# Side-chain substitutions in a minibinder against a Rhizobium DUF6894 protein

Target, a DUF6894 domain-containing protein from Rhizobium (possibly a single domain of it): MKRYFFHVRNGPIFFQDLEGSIVKDLEAAIDEAQRSVKEIVADSTASGKPIGGQQFEIVDEAGIVWAIIQFKAFIPHSGAEALEWI

Starting design, a 94-residue minibinder: GKMTEEELVDKLFELMKEFFEENGVDFENEEEVEKLVEEFIEEVVEELKKARKSTRLARIFQRLWNWFGDYGFPGSEEILERIYEVLEEYLQEQ

Here is the predicted structure of the unmutated complex.
Amino acid sequence: MKRYFFHVRNGPIFFQDLEGSIVKDLEAAIDEAQRSVKEIVADSTASGKPIGGQQFEIVDEAGIVWAIIQFKAFIPHSGAEALEWI
Amino acid sequence: GKMTEEELVDKLFELMKEFFEENGVDFENEEEVEKLVEEFIEEVVEELKKARKSTRLARIFQRLWNWFGDYGFPGSEEILERIYEVLEEYLQEQ
């Protein structure tokens, strides 16, 4: 179990997660962040609202950034393109 | 002291009012604008309470981004950070 921080950034705007969340490991933190992004993108698509350039920055207790997850990467394209890349 | 939810709402409202005034927004009908701002603040506070810890900042960010985008206010990036600072203070005391 490790503590990771799920910061949110869009250019100069930065929301720092000061409490953090305890998860199993880095892979679990990335999975949770991706799940969160998928939920937010789905909600925005259903309401007709755009997704901007925001991203999660997954950071450990030492302040090291381990992953950056861009929200726009989860906006659906044609299904053929998505399958081709996976 | 610990910040109550009512104090949080009041601080957010004053912050938004100051921001509009600093940017030259003339409240032709303060009551109507006040109601819109109050309703938005209630939505933000509700999201803060119900979302998972790992997700809530991202969801609040999206709500702020959409709301200020819908109303087209210049300088909205700065106000997002100022609102976040108030929210962070409240969360650290809980």

The target site had a helical side, with Glu32, Ser36, Glu39, Ile40 and Asp43, and a strand surface, with Phe6, Val8, Ile13, Phe15 and Phe56. Loops around Glu19 and Pro50 bordered it. The binder met this site with helices 3 and 4 and the loop leading into helix 3. All structures and binding outcomes described here were computed rather than measured.

## 1. R52I

The binder's loop residue Arg52 formed salt bridges with target Glu32 and Glu39 and a hydrogen bond to Ser36, while lying near the like-charged Arg35. Following R52I, the complex showed greatly impaired predicted binding. No reliable pose emerged. Isoleucine has neither charge nor side-chain hydrogen-bond donors, so it probably left this acidic patch without a partner.

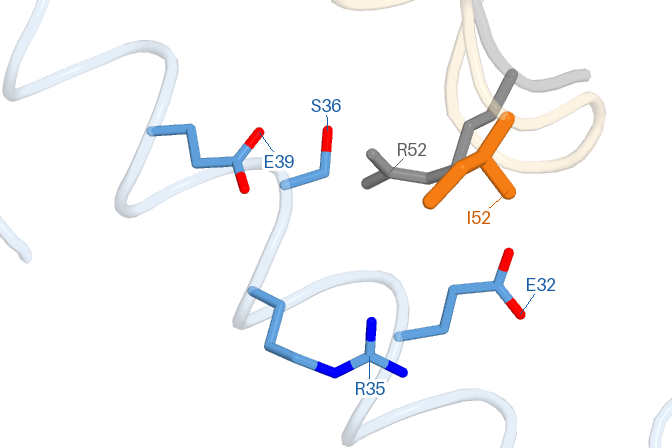
R52I beside target Glu32, Arg35, Ser36 and Glu39, with the old side chain gray, the new one orange and target residues blue. Throughout, dashed lines are the polar contacts of just the one model drawn; the text counts only contacts that most of the models share.

## 2. Y84S

Tyr84, on binder helix 4, lay against target Phe15 and Gln16 and hydrogen-bonded to the Gln16 backbone. With Y84S, affinity was expected to stay about level. Serine still touched Phe15, and binder Glu88 picked up a hydrogen bond to the Gln16 backbone, which may have compensated. The starting design remained the running best.

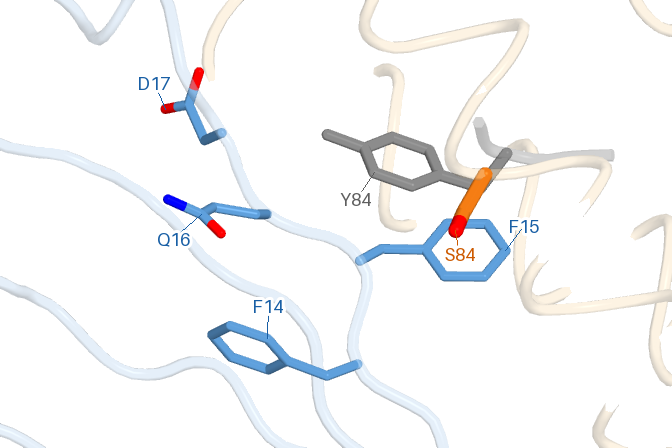
Y84S with target Phe14, Phe15, Gln16 and Asp17.

## 3. R52P

Proline replaced binder Arg52, the partner of target Glu32, Ser36 and Glu39. Of the two designs, the running best was by far the better predicted binder. Proline only grazed Glu32. Binder Ser54 also lost its packing on Glu32, Arg59 its salt bridge to Asp43, and Gln62 its hydrogen bond to the Pro50 backbone. Removing the charge probably loosened the loop, and proline's rigid backbone may have added strain.

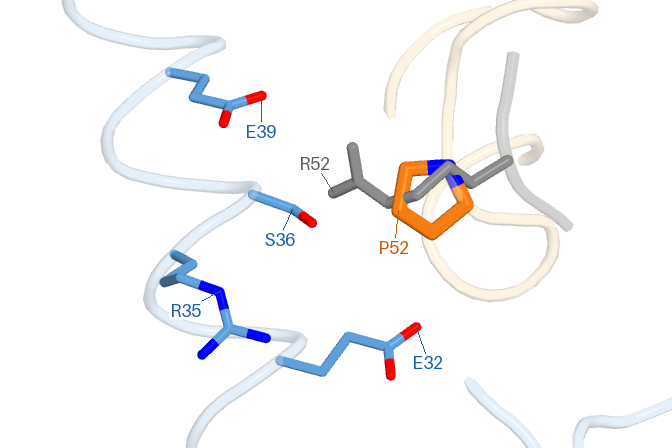
R52P with target Glu32, Arg35, Ser36 and Glu39.

## 4. A58M

Ala58, on binder helix 3, rested its methyl group against target Phe56 and Phe71. The A58M variant's predicted grip on the target was far looser than before. The complex could not be modelled with confidence. Methionine suits aromatic neighbours chemically, so the likely difficulty was a lack of room.

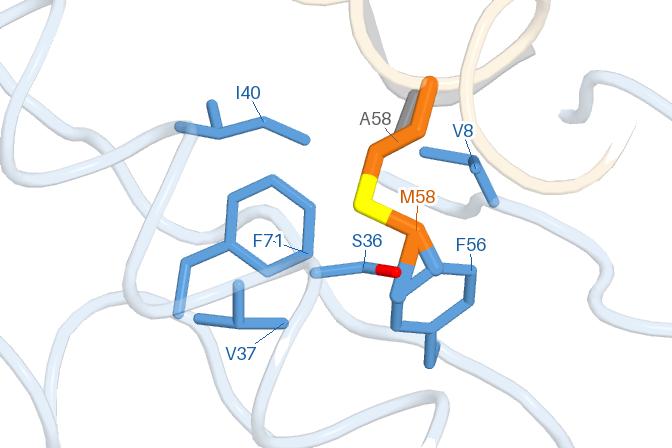
A58M among target Val8, Ser36, Val37, Ile40, Phe56 and Phe71.

## 5. R52W

Tryptophan took the place of binder Arg52, which had bridged target Glu32 and Glu39. Following R52W, modelled binding was severely impaired. The variant's placement on the target was uncertain. Tryptophan is large and can donate a hydrogen bond, but a neutral ring apparently could not stand in for a charged guanidinium group.

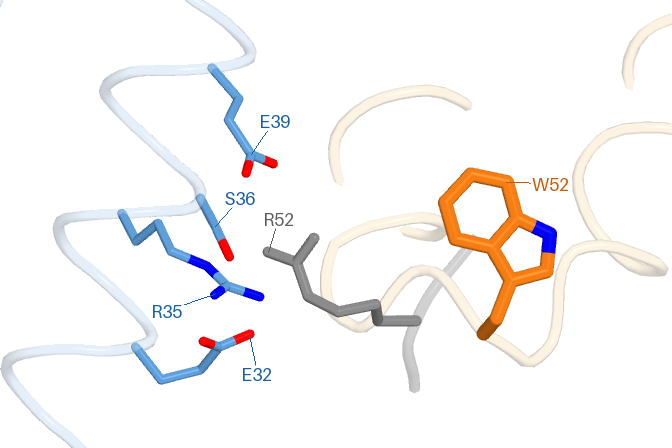
R52W, with the variant laid onto the earlier design's pose, near target Glu32, Arg35, Ser36 and Glu39.

## 6. R56K

Arg56, near the start of binder helix 3, formed a salt bridge with target Glu19. With R56K, affinity was expected to decrease. Lysine kept the positive charge but made no lasting contact with the target. Arginine's longer reach and broader hydrogen-bonding group probably mattered here.

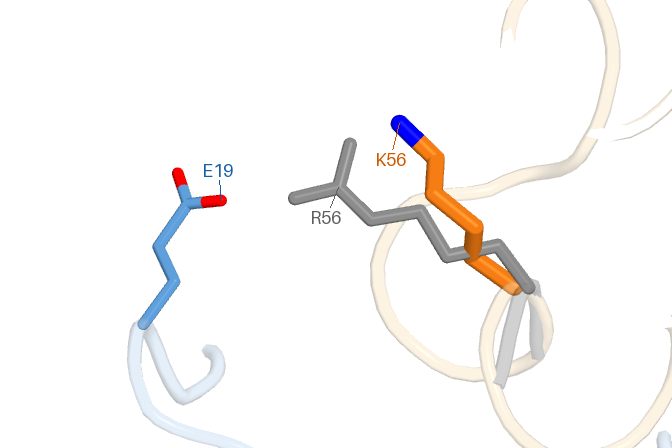
R56K and target Glu19.

## 7. E77T

Glu77, on binder helix 4, leaned on target Ile13. Between the running best and the E77T variant, neither was clearly the better predicted binder. Threonine also touched Ile13, and binder Arg52 gained packing against target Arg35. The carboxylate seemed dispensable, but the substitution was not carried forward.

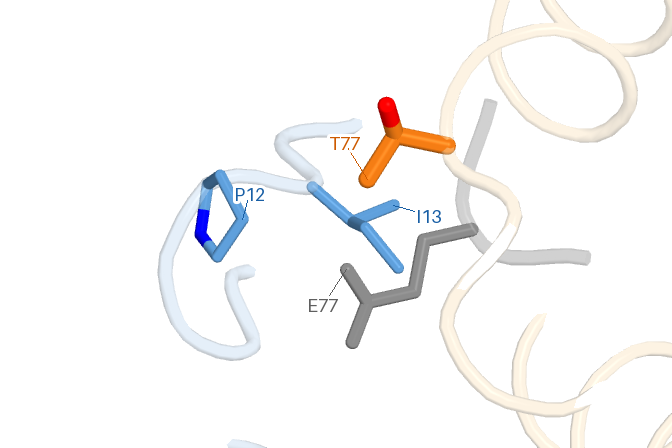
E77T near target Pro12 and Ile13.

## 8. E81N

Glu81, a turn further along binder helix 4, also packed against target Ile13. The E81N variant's predicted grip was tighter than before. Asparagine kept that contact and hydrogen-bonded to the backbone of target Pro12 and Phe14, while binder Trp65 gained contact with target Gly52. An amide can both donate and accept hydrogen bonds, whereas a carboxylate only accepts, which probably made asparagine the better match for exposed backbone. This variant became the running best.

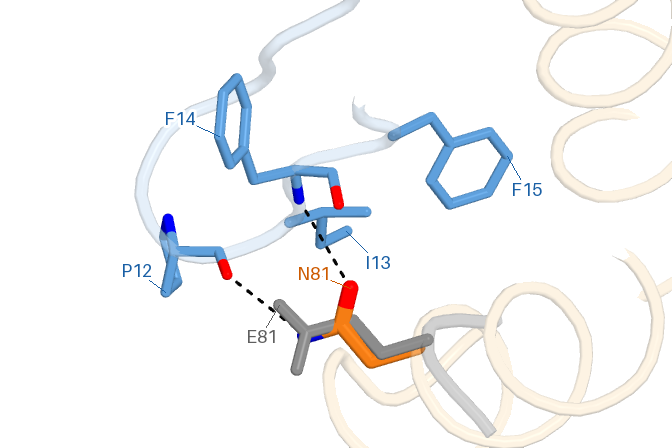
E81N alongside target Pro12, Ile13, Phe14 and Phe15.

## 9. A58G

Glycine removed the methyl group that binder Ala58 placed against target Phe56 and Phe71. Following A58G, predicted binding was essentially unchanged. Glycine only brushed those rings, Val8 and Ile40. Binder Thr55 gained packing on target Glu32 and Phe56, while binder Arg52 lost its hydrogen bond to Ser36 and Arg56 its salt bridge to Glu19. These shifts may have balanced out, and the running best kept alanine.

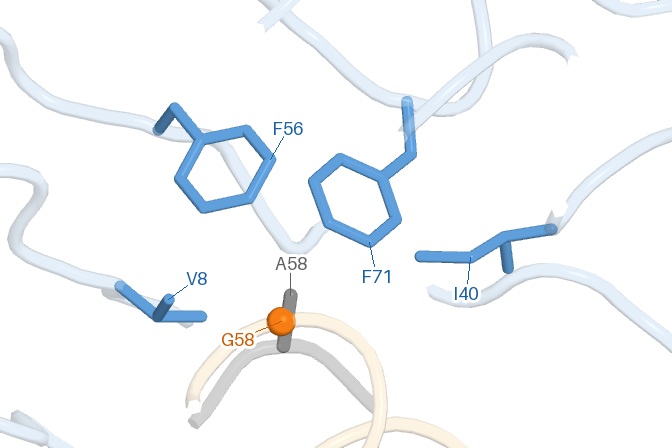
A58G with target Val8, Ile40, Phe56 and Phe71.

## 10. L80I

In the running best, Leu80 on binder helix 4 packed against target Ile13 and Phe15. With L80I, affinity was expected to fall sharply. Isoleucine touched the same residues, but neighbouring binder Asn81 lost its backbone hydrogen bonds and its contact with Ile13. Branching closer to the main chain may have shifted the helix, a reminder that isomers need not be interchangeable.

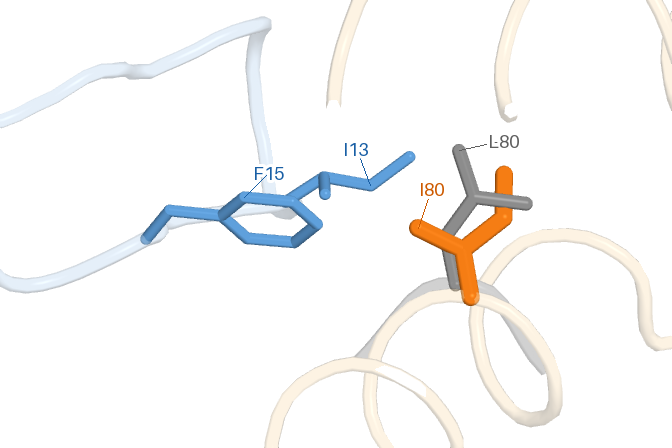
L80I against target Ile13 and Phe15.

## 11. R52Y

Tyrosine replaced binder Arg52 opposite target Glu32, Ser36 and Glu39. Of the two designs, the running best was much the stronger predicted binder. Tyrosine found no stable partner. Binder Ser54 lost its packing on Glu32, Arg56 its salt bridge to Glu19, and Leu57 its contact with Phe15. Like the other neutral replacements, it suggested that arginine's charged contacts anchored this whole stretch.

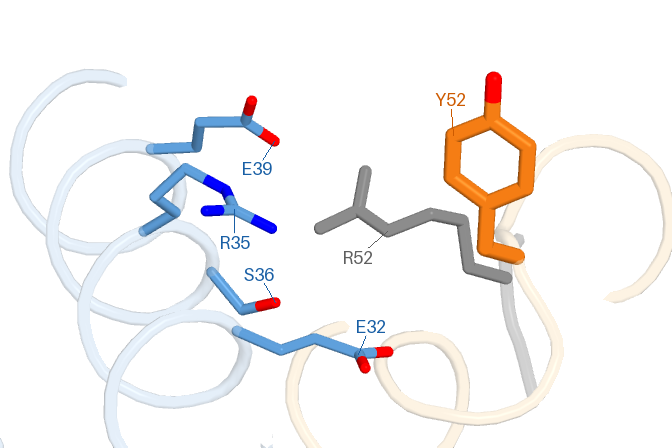
R52Y with target Glu32, Arg35, Ser36 and Glu39.

## 12. A58L

Leucine was placed where binder Ala58 met target Phe56 and Phe71. The A58L variant's modelled grip was much looser than before. Leucine touched both rings plus Val37 and Ile40, and binder Trp65 reached target Gln54. However, binder Arg52 lost its bonds to Ser36 and Glu39, and Ser54 its packing on Glu32. Taken with the methionine and glycine results, this suggested a tight space in which extra bulk displaced the neighbouring loop.

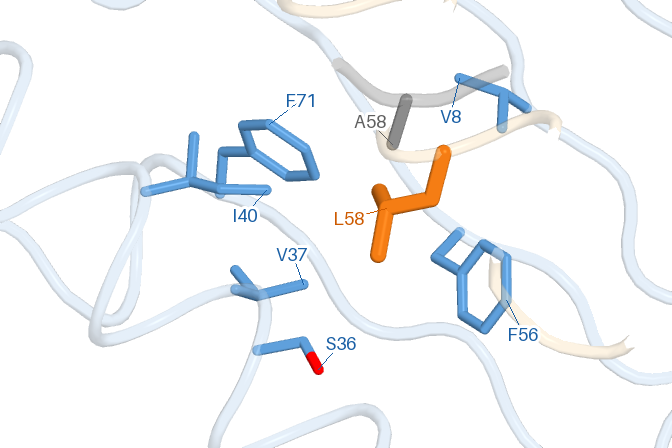
A58L among target Val8, Ser36, Val37, Ile40, Phe56 and Phe71.

## 13. R59V

Arg59, on binder helix 3, formed salt bridges with target Glu39 and Asp43 and lay against Ile40. Following R59V, the complex showed about the same predicted binding. Valine kept only the Ile40 contact. The salt bridges may have contributed little overall, as often happens when charges can interact with water instead. The running best retained arginine.

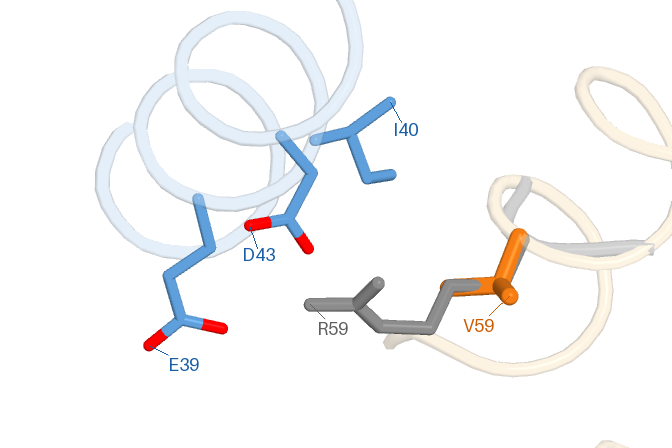
R59V with target Glu39, Ile40 and Asp43.

## 14. W65Y

Trp65, on binder helix 3, touched target Gly52 in the running best. With W65Y, affinity was expected to increase. Tyrosine kept the Gly52 contact and also packed on target Pro50. Aromatic rings sit well against proline and glycine, and the narrower ring probably fitted this loop more closely. The variant, now E81N+W65Y, became the running best.

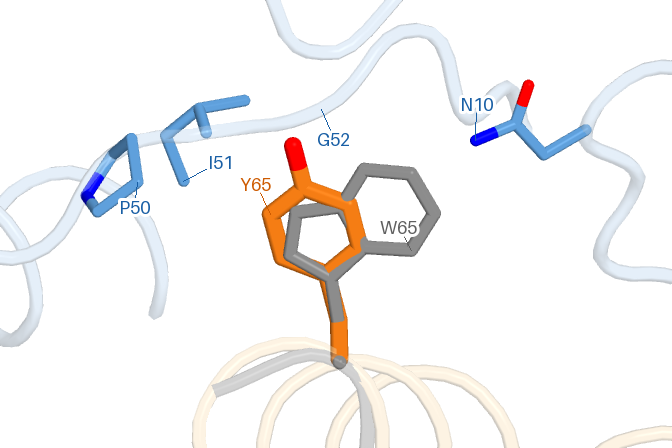
W65Y near target Asn10, Pro50, Ile51 and Gly52.

## 15. Y84L

Leucine replaced binder Tyr84, which packed on target Phe15 and Gln16 and bonded to the Gln16 backbone. Of the two designs, the running best was the better predicted binder by a wide margin. Leucine kept only the Phe15 contact. Binder Ile60, Leu87 and Glu88 came onto Phe15 as Leu64 and Leu80 left it, and Asn81 lost its hydrogen bond to Pro12. Serine had been tolerated in the starting design, so this repacking seemed a likelier cause than loss of the ring alone.

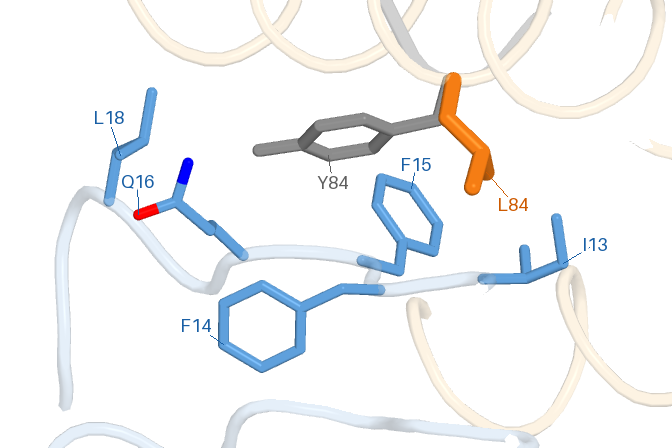
Y84L with target Ile13, Phe14, Phe15, Gln16 and Leu18.

## 16. R59L

Leucine replaced binder Arg59, the partner of target Glu39, Ile40 and Asp43. The R59L variant's predicted grip was far looser than before. Leucine kept the Ile40 contact, but binder Tyr65 left Pro50 and Asn81 lost its backbone hydrogen bonds. Valine had also given up the salt bridges at little cost, though before W65Y was present. The local contacts did not explain the difference, which may have reflected a wider shift in pose.

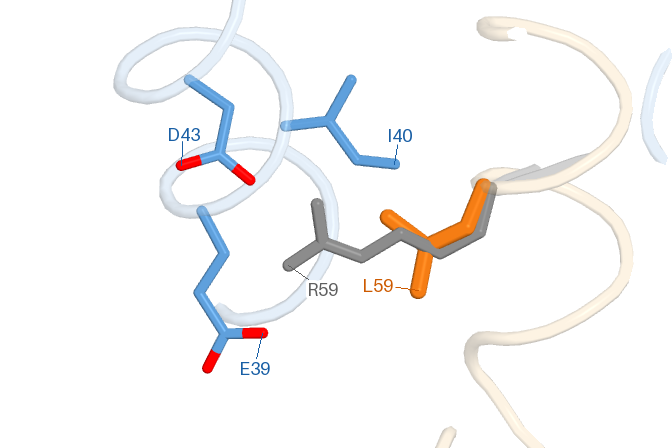
R59L with target Glu39, Ile40 and Asp43.

## 17. R56K

Binder Arg56, still paired with target Glu19, was changed to lysine in the design carrying E81N+W65Y. Following R56K, computed binding was heavily impaired. Lysine again held no consistent target contact. Binder Ser54 also left Phe6, while Thr55 and Asn81 lost hydrogen bonds to Ser36 and Pro12, respectively. Arginine therefore seemed to steady the pose in a way that charge alone could not.

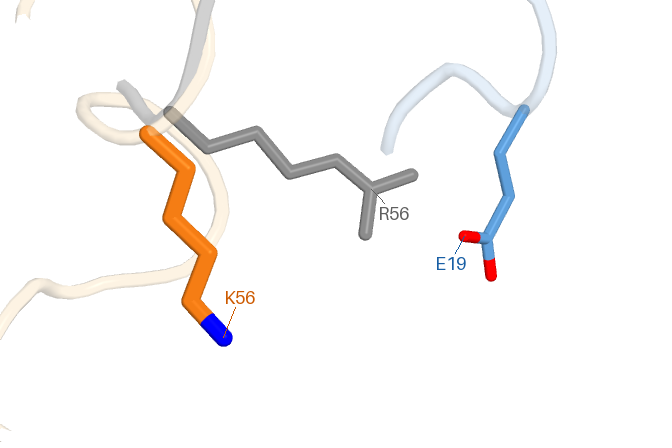
R56K and target Glu19.

## 18. E21A

Glu21, on binder helix 1, had no persistent contact with the target. With E21A, affinity was expected to rise. Alanine did not engage the target either, although binder Tyr65 gained packing on target Ile51. Any effect was presumably indirect, and the contacts did not establish its cause. This variant became the running best.

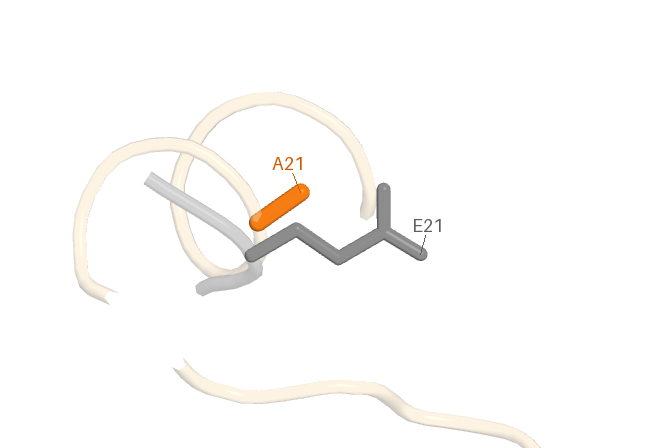
E21A, with no target residue close enough to be drawn.

## The resulting design

The best design overall carried E21A+W65Y+E81N. Its interface was modelled with confidence, and its predicted binding was far better than that of the starting design.

Final sequence: GKMTEEELVDKLFELMKEFFAENGVDFENEEEVEKLVEEFIEEVVEELKKARKSTRLARIFQRLYNWFGDYGFPGSEEILNRIYEVLEEYLQEQ

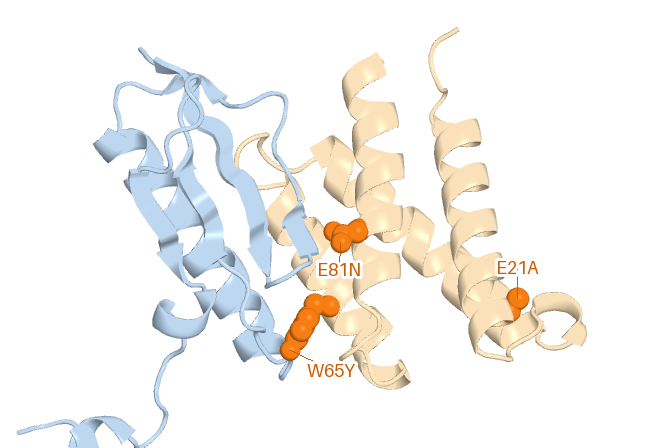
The whole final complex, with the target pale blue, the binder pale orange and the side chains that differ from the start as orange spheres.

## What this target wants from a binder

The predictions favored arginine at binder position 52, facing target Glu32 and Glu39, and at 56, facing Glu19. They disfavored every neutral replacement tried at 52, and even lysine at 56. Against target Phe56 and Phe71, position 58 needed to stay small: alanine or glycine fitted, whereas leucine and methionine carried large predicted penalties.

Along the target's Pro12 to Gln16 stretch, the models favored asparagine at binder position 81 for backbone hydrogen bonding, with leucine rather than isoleucine beside it at 80. Tyrosine at 65 suited the target's Pro50 to Gly52 loop, and alanine at 21 helped from outside the interface. Binder Leu57, Phe61 and Leu64 covered target Phe15 in the final model, but were never substituted.

Earlier designs tolerated threonine at binder position 77, valine at 59 and serine at 84, though leucine was strongly disfavored at both 59 and 84. Overall, the predictions favored side chains that fitted locally while leaving the Arg52 salt bridges and Asn81 hydrogen bonds in place.